Mutating a minibinder against a LigA subunit domain protein

The target is an extradiol ring-cleavage dioxygenase LigAB LigA subunit domain-containing protein from Gammaproteobacteria.

Target sequence: MSNYKIDKIVQRIIKETQFREKLLENIDYLKELNLTNEEFNALVKAEPALLSAVGMHPILQMHYMMFRTPEIGIHVSVNDCLAIKNGDYHG

Starting binder: SESVVDILNRVFLAFPEILNLLLRAMREAATAPSKREARAALEELRREIRRKVRRHVAGDPRAGRVVARFSDRFIDKLLEHVDRRFPGEN

Predicted structure:
């Protein structure tokens, strides 16, 4: 089931540099976002099963996991992979 | 019409094992101990994802093509990252 609040947080991570940087510096900043305990735990632990359980859409899970996996240079771009639209990317 | 994101979300919700393979590929790119091992793991995951898409999404060829092309491109981006992570290795 979808969760617009959780999805919006991920969209802010993608779009808002200052918000993203605050979370990179201290993930506990999430406490200021009026989350349930389940939602907060899912985002802090960054486990796909927990993210699904709180209703994060799968593509946003990919964005969030990239954000939380700094070892690969956090900006391997899911958006670049989305640039292929219904098979006509090279047209 | 249905966007690429709508198609991907729909397929990944119906067949979460495909999403899980992509997330495992991300982990392999991040944690593999060498370029050779990272590339081998990523290529095996690419093949497994292709098999799952053929198996589960055969009834919707347009959606299958979208998922396969997204997945291939995602794996390609992870391979580019691996090359940057291990410069000068074979």
């Amino acid at each position: 089931m979808s969760n617009y609040k959780i999805d919006k947080i991920v969209q802010r991570i993608i779009k808002e540099t200052q918000f993203r940087e605050k979370l990179l510096e201290n993930i506990d900043y999430l406490k200021e976002l009026n989350l349930t305990n389940e939602e907060f735990n899912a985002l802090v632990k960054a486990e796909p099963a927990l993210l699904s359980a709180v209703g994060m859409h799968p593509i946003l899970q990919m964005h969030y996991m990239m954000f939380r996996t700094p070892e690969i240079g956090i900006h391997v771009s899911v958006n670049d992979c989305l640039a292929i639209k219904n098979g006509d990317y090279h047209g | 019409s249905e966007s690429v994101v709508d198609i991907l979300n729909r397929v990944f919700l119906a067949f979460p094992e495909i999403l899980n393979l992509l997330l495992r590929a991300m982990r392999e790119a991040a944690t593999a101990p060498s370029k050779r091992e990272a590339r081998a793991a990523l290529e095996e995951l690419r093949r497994e994802i292709r098999r799952k898409v053929r198996r589960h999404v055969a009834g919707d060829p347009r959606a299958g093509r979208v998922v396969a092309r997204f997945s291939d491109r995602f794996i390609d981006k992870l391979l580019e990252h691996v090359d940057r992570r291990f410069p000068g290795e074979n």

All structures and binding outcomes here are computed, and none comes from a measurement.

1. Q: How does the Leu22Trp/Arg69Leu variant stack up against the working design, currently the starting binder, on predicted binding? A: Far behind it. Binder Leu22, in helix 2, rests on target Met62, and Trp reaches Met66 as well. In helix 4, replacing Arg69 with Leu trades target Ile84 for Lys85. The whole binder also docks differently, so the new contacts do not simply add to the old interface. The bulky Trp or the lost charge could be responsible.

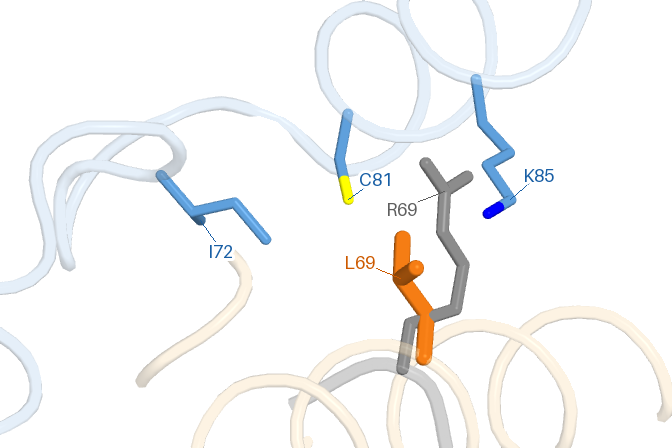
Arg69Leu near target Ile72, Cys81 and Lys85, with the old binder laid onto the new pose, the old side chain gray, the new one orange and target residues blue. Only one of the repeated predictions is pictured each time, with dashes for its possible hydrogen bonds; a bond that most other predictions lack is treated as absent in the text.

2. Q: How does predicted binding shift, if at all, with Phe70Tyr/Phe74Leu? A: It shifts sharply downward. Both binder phenylalanines sit in helix 4, Phe70 against target Met62, Val78, Cys81 and Leu82, and Phe74 against Met62, Met66 and Cys81. The variant has no reliable docked position. Tyr brings a hydroxyl to a nonpolar patch and Leu offers less surface, and either could undermine the fit.

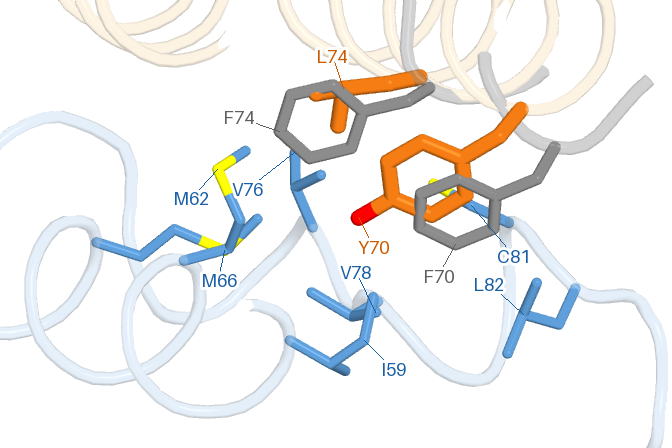
Phe70Tyr/Phe74Leu with target Met62, Met66, Val78, Cys81 and Leu82.

3. Q: Is Ile7Val/Phe70Tyr likely to gain or lose affinity for the target? A: It is predicted to lose a great deal, and again the placement is uncertain. Binder Ile7, in helix 1, has no lasting contact with the target, although trimming it could affect the fold. Suspicion falls more on Tyr70, whose hydroxyl would probably shed its water without finding a good hydrogen-bond partner.

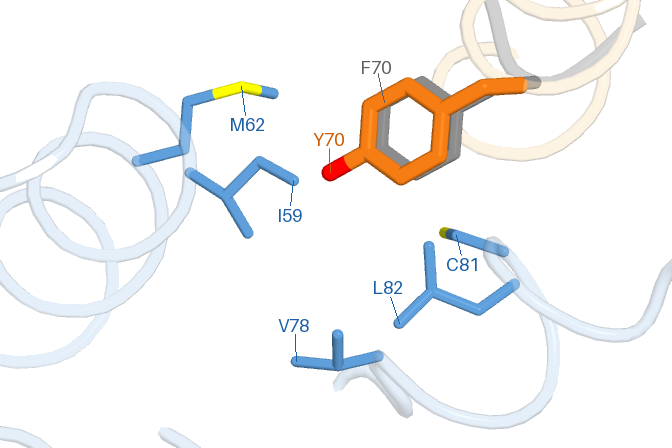
Phe70Tyr with target Ile59, Met62, Val78, Cys81 and Leu82.

4. Q: Where does Met26Phe stand against the working design on modelled binding? A: Behind it. Binder Met26, in helix 2, lies against target Met65, Met66 and Ile72. Phe keeps Met66 and Ile72 but exchanges Met65 for Thr69. Elsewhere, binder Phe74 picks up target Val76 and binder Arg73 leaves target Ile84. Both side chains are hydrophobic, so the trouble may be shape: a broad, rigid ring adapts less readily than methionine.

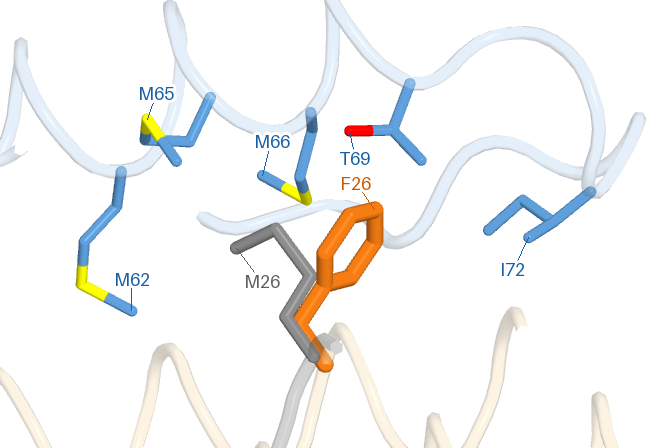
Met26Phe with target Met62, Met65, Met66, Thr69 and Ile72.

5. Q: Does Phe12Tyr/Phe74Gln move predicted binding, and which way? A: Steeply downward, leaving no trustworthy model of the complex. Binder Phe12, in helix 1, normally covers target Pro58 and Ile59, while Phe74 meets Met62, Met66 and Cys81. Both mutations put polar groups against nonpolar surfaces, which plausibly weakens the packing, but their effects cannot be separated.

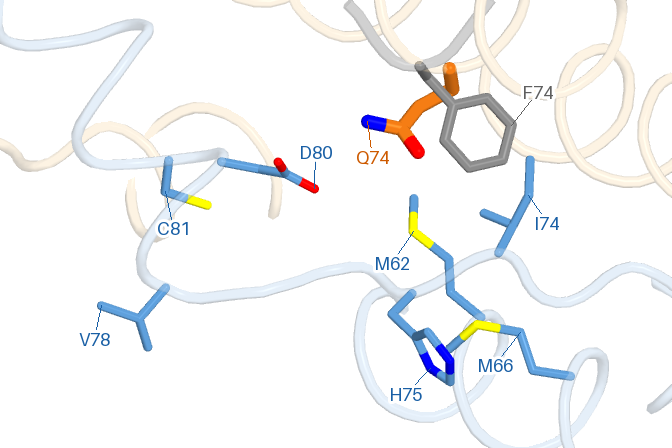
Phe74Gln with target Met62, Met66, Val78 and Cys81.

6. Q: Should Val5Arg/Phe70Tyr be expected to gain or lose affinity? A: A large loss is expected, with no dependable binding arrangement. Binder Val5, in helix 1, touches target Leu82, a poor partner for a charged group. Tyr70 has now accompanied a large drop alongside three different mutations. That suggests its hydroxyl is unwelcome, though it is never tested alone.

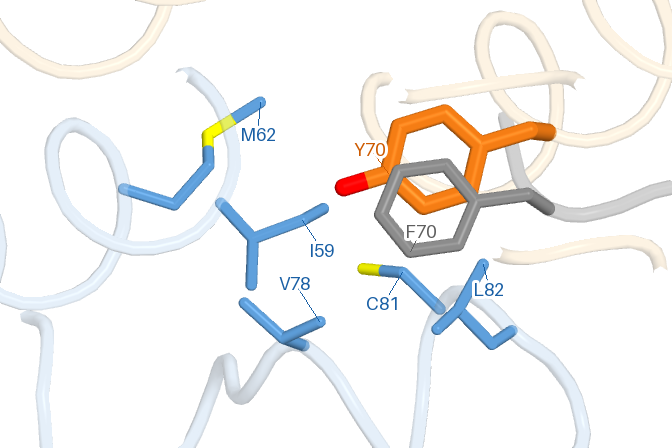
Phe70Tyr with target Ile59, Met62, Val78, Cys81 and Leu82.

7. Q: How does Phe74Ile compare with the working design on predicted binding? A: It falls far behind. Binder Ile74 still meets target Met62 and Cys81 but no longer reaches Met66. New contacts, from binder Met26 to target Met62 and binder Phe70 to target Ile59, do not compensate. Hydrophobicity alone seems insufficient here. The ring's reach and flat face probably matter, which also fits the variants carrying Leu74 and Gln74.

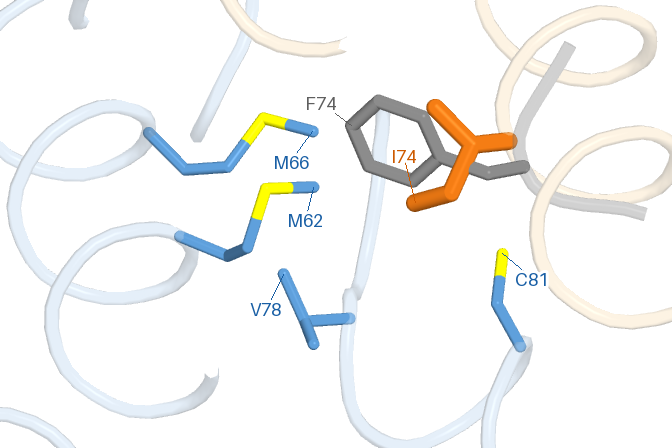
Phe74Ile with target Met62, Met66, Val78 and Cys81.

8. Q: What shift, if any, does Met26Phe/His81Phe bring to computed binding? A: A downward one. This time binder Phe26 keeps target Met65, Met66 and Ile72 while adding Thr69, so losing Met65 cannot be the general problem with this ring. In helix 4, His81Phe retains target Ile72 and adds His75 but gives up a hydrogen bond to the Glu71 backbone. Binder Phe74 gains target Val76, while binder Leu23 and Arg73 lose target Met62 and Ile84, respectively. Met26Phe scores a loss by itself, so it may account for this one.

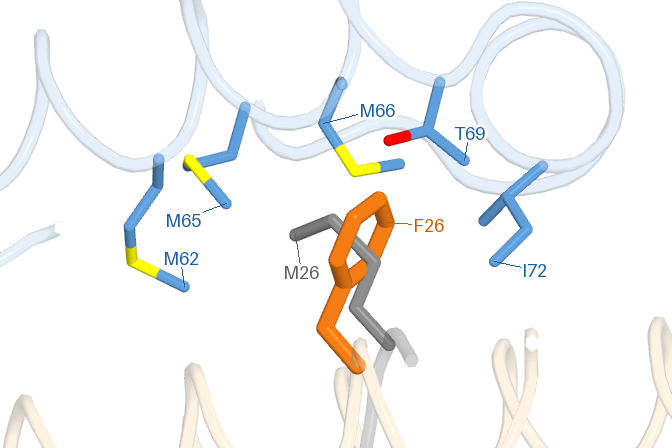
Met26Phe with target Met62, Met65, Met66, Thr69 and Ile72.

9. Q: Is Met26Leu likely to gain or lose affinity? A: It is predicted to gain, and it becomes the working design. Binder Leu26 holds target Met65, Met66 and Ile72 and adds Thr69, while binder Arg73 leaves target Ile84. Phe26 makes much the same contacts, so these do not explain the difference. Leucine is more compact than Phe and less flexible than Met, and may settle into this site at lower cost.

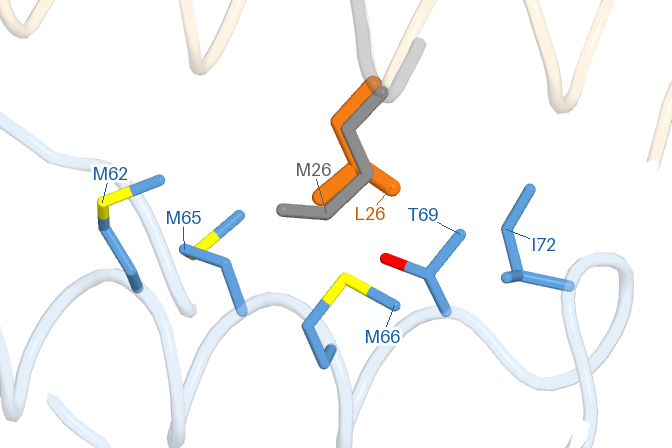
Met26Leu with target Met62, Met65, Met66, Thr69 and Ile72.

10. Q: How does Asn9Val stack up against the working design on predicted binding? A: Behind it. Binder Asn9, in helix 1, lies along target His57, Pro58 and Ile59 and hydrogen-bonds to the Ile59 backbone. Val cannot make that bond and also loses Pro58. Farther off, binder Ala30 gains target Glu71, while binder Leu22 and Leu78 slip off target Met62 and Val76, respectively. The amide probably helps anchor this edge of the interface.

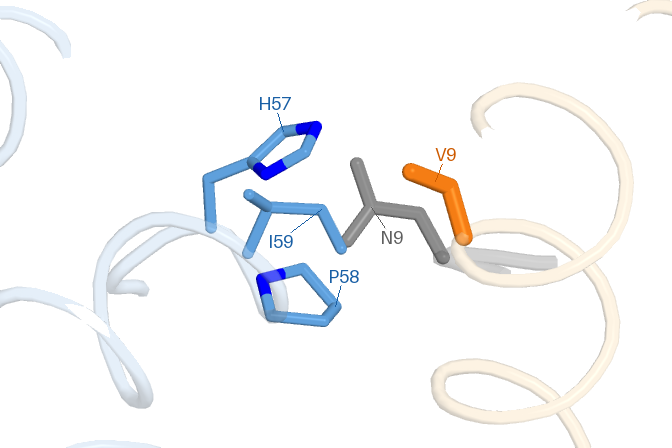
Asn9Val with target His57, Pro58 and Ile59.

11. Q: Which way, if either, does modelled binding go with Leu19Phe/Val53Thr? A: Upward, and both mutations enter the working design. Binder Leu19, in helix 2, touches target Pro58 and Met62, and Phe extends to Gln61 too. Binder Leu22 and Leu23 lose target Met62, perhaps because the ring takes over that surface, and binder Leu78 loses target Val76. Position 53, in helix 3, makes no consistent target contact as Val or Thr. Phe19 is the likelier contributor, but this pair cannot establish that.

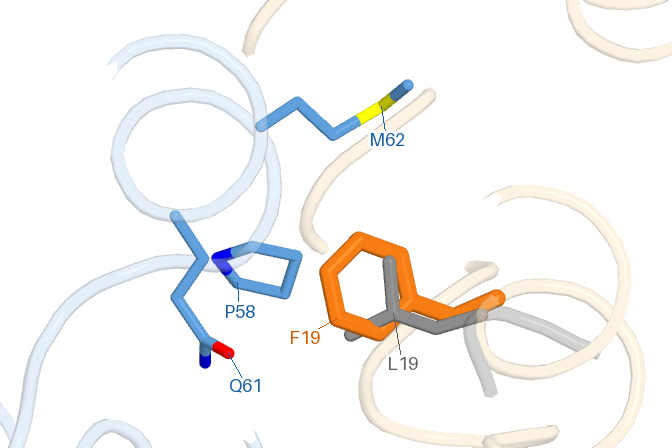
Leu19Phe with target Pro58, Gln61 and Met62.

12. Q: Would Phe15Tyr/Lys77Ala be expected to gain or lose affinity? A: A gain is expected, and both mutations are carried forward. Binder position 15, in a loop, has no regular target contact before or after. Position 77, in helix 4, rests on target Val76 as either Lys or Ala. The contacts leave the gain unexplained. Alanine favors helices and removes a flexible, charged chain beside a nonpolar residue, but Tyr15 could also contribute.

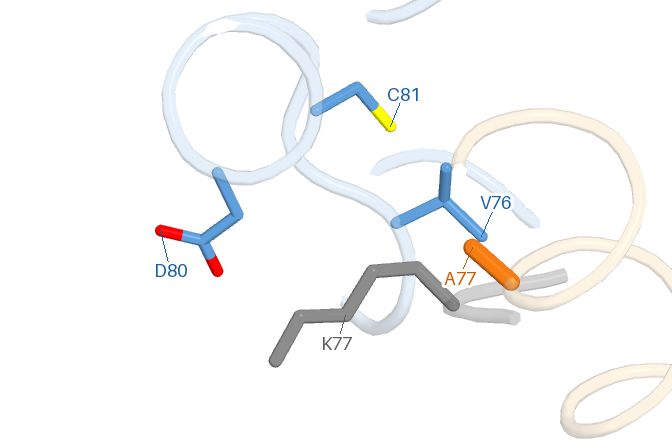
Lys77Ala with target Val76, Asp80 and Cys81.

13. Q: Where does Leu78Ile land relative to the working design on predicted binding? A: Behind it. Binder Leu78, in helix 4, only grazes target Ile72 and Val76, and Ile just brushes Val76. Binder Leu26 picks up target Thr69, while binder Phe12 loses target Ile59. With so little direct contact, the cost may be indirect: Ile branches close to the backbone and could disturb how the binder's helices fit together.

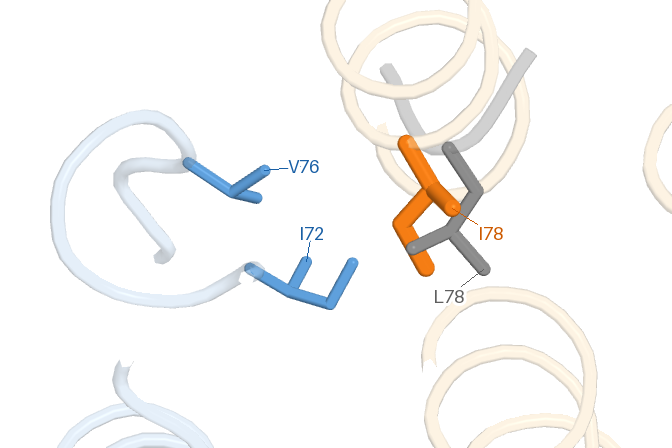
Leu78Ile with target Ile72 and Val76.

14. Q: How does predicted binding shift, if at all, with Phe19Leu? A: It shifts downward. Restoring leucine keeps target Pro58 and Met62 but gives up Gln61. Binder Leu22 and Leu23 regain target Met62, and Leu23 adds Met65, while binder Phe70 loses target Ile59. Because Thr53 stays in place, this reversal isolates a benefit from Phe19, probably the broader cover its ring provides.

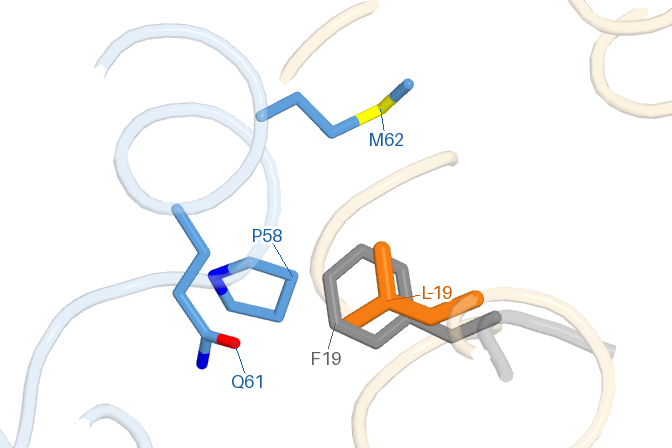
Phe19Leu with target Pro58, Gln61 and Met62.

15. Q: Is His81Phe likely to gain or lose affinity? A: Likely neither; predicted affinity holds, and the working design keeps histidine. Binder His81 now only leans on target Ile72, without its earlier hydrogen bond. Phe adds Glu71 and His75, but these polar neighbors may offer a hydrophobic ring little reward. This also fits Met26Phe being the liability when the two are paired.

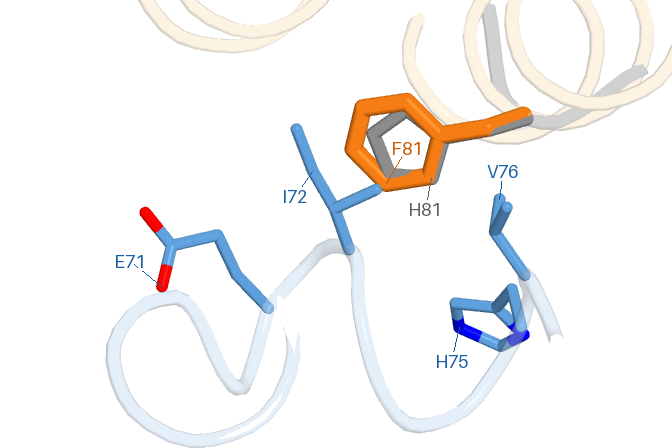
His81Phe with target Glu71, Ile72, His75 and Val76.

16. Q: How does Arg62Gln compare with the working design on computed binding? A: Roughly level, and it is not adopted. Binder Arg62, in helix 4, has no persistent target contact, and Gln only skims target Tyr89. The position appears too peripheral for this change of charge to matter much.

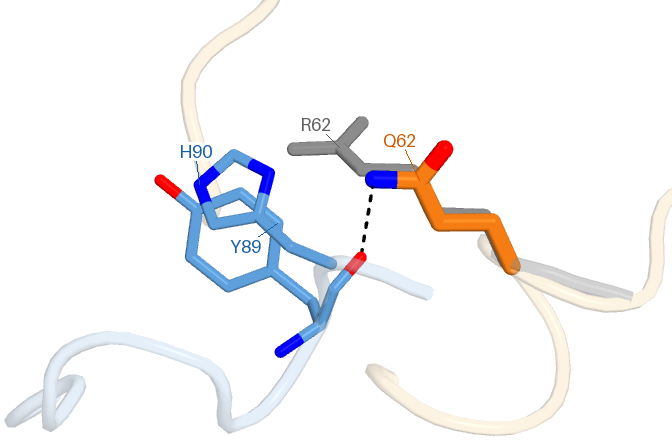
Arg62Gln with target Tyr89 and His90.

The best design comes from variant 12 and carries Phe15Tyr/Leu19Phe/Met26Leu/Val53Thr/Lys77Ala. It is predicted to bind far better than the starting binder, with a confidently modelled interface.

Final binder: SESVVDILNRVFLAYPEIFNLLLRALREAATAPSKREARAALEELRREIRRKTRRHVAGDPRAGRVVARFSDRFIDALLEHVDRRFPGEN

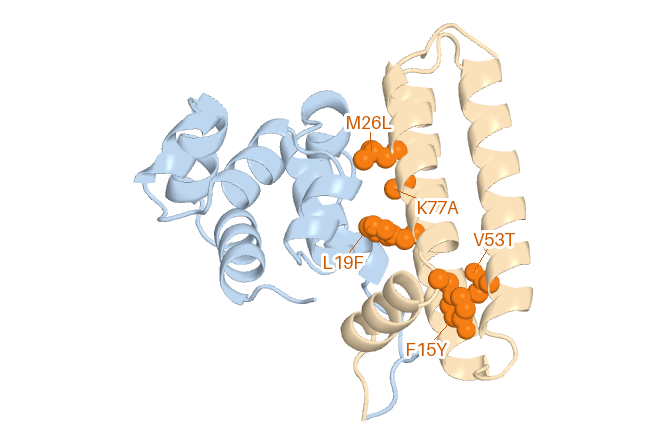
The final complex, with the target pale blue, the binder pale orange and side chains that differ from the start as orange spheres.

For this target, the predictions favor well-fitted nonpolar side chains over the surface formed by its Pro58, Ile59, Met62, Met65, Met66, Ile72, Val76, Val78, Cys81 and Leu82. On the binder, that means Phe70 and Phe74 at the center, Phe19 across target Pro58, Gln61 and Met62, and compact Leu26 against target Met65, Met66 and Ile72. Binder Val5 and Phe12 extend the nonpolar cover, and Asn9 supplies a hydrogen bond to the target backbone. Ala77 with Tyr15 is favored as a pair, while binder positions 62 and 81 tolerate the changes tried.

The predictions argue against a smaller or polar residue at binder position 74, Phe at 26, Val at 9, Ile at 78, the Trp22/Leu69 pair and, on evidence from paired mutations only, Tyr at 70. Extra contacts alone do not reliably improve predicted binding, and the shape of each side chain appears to matter more.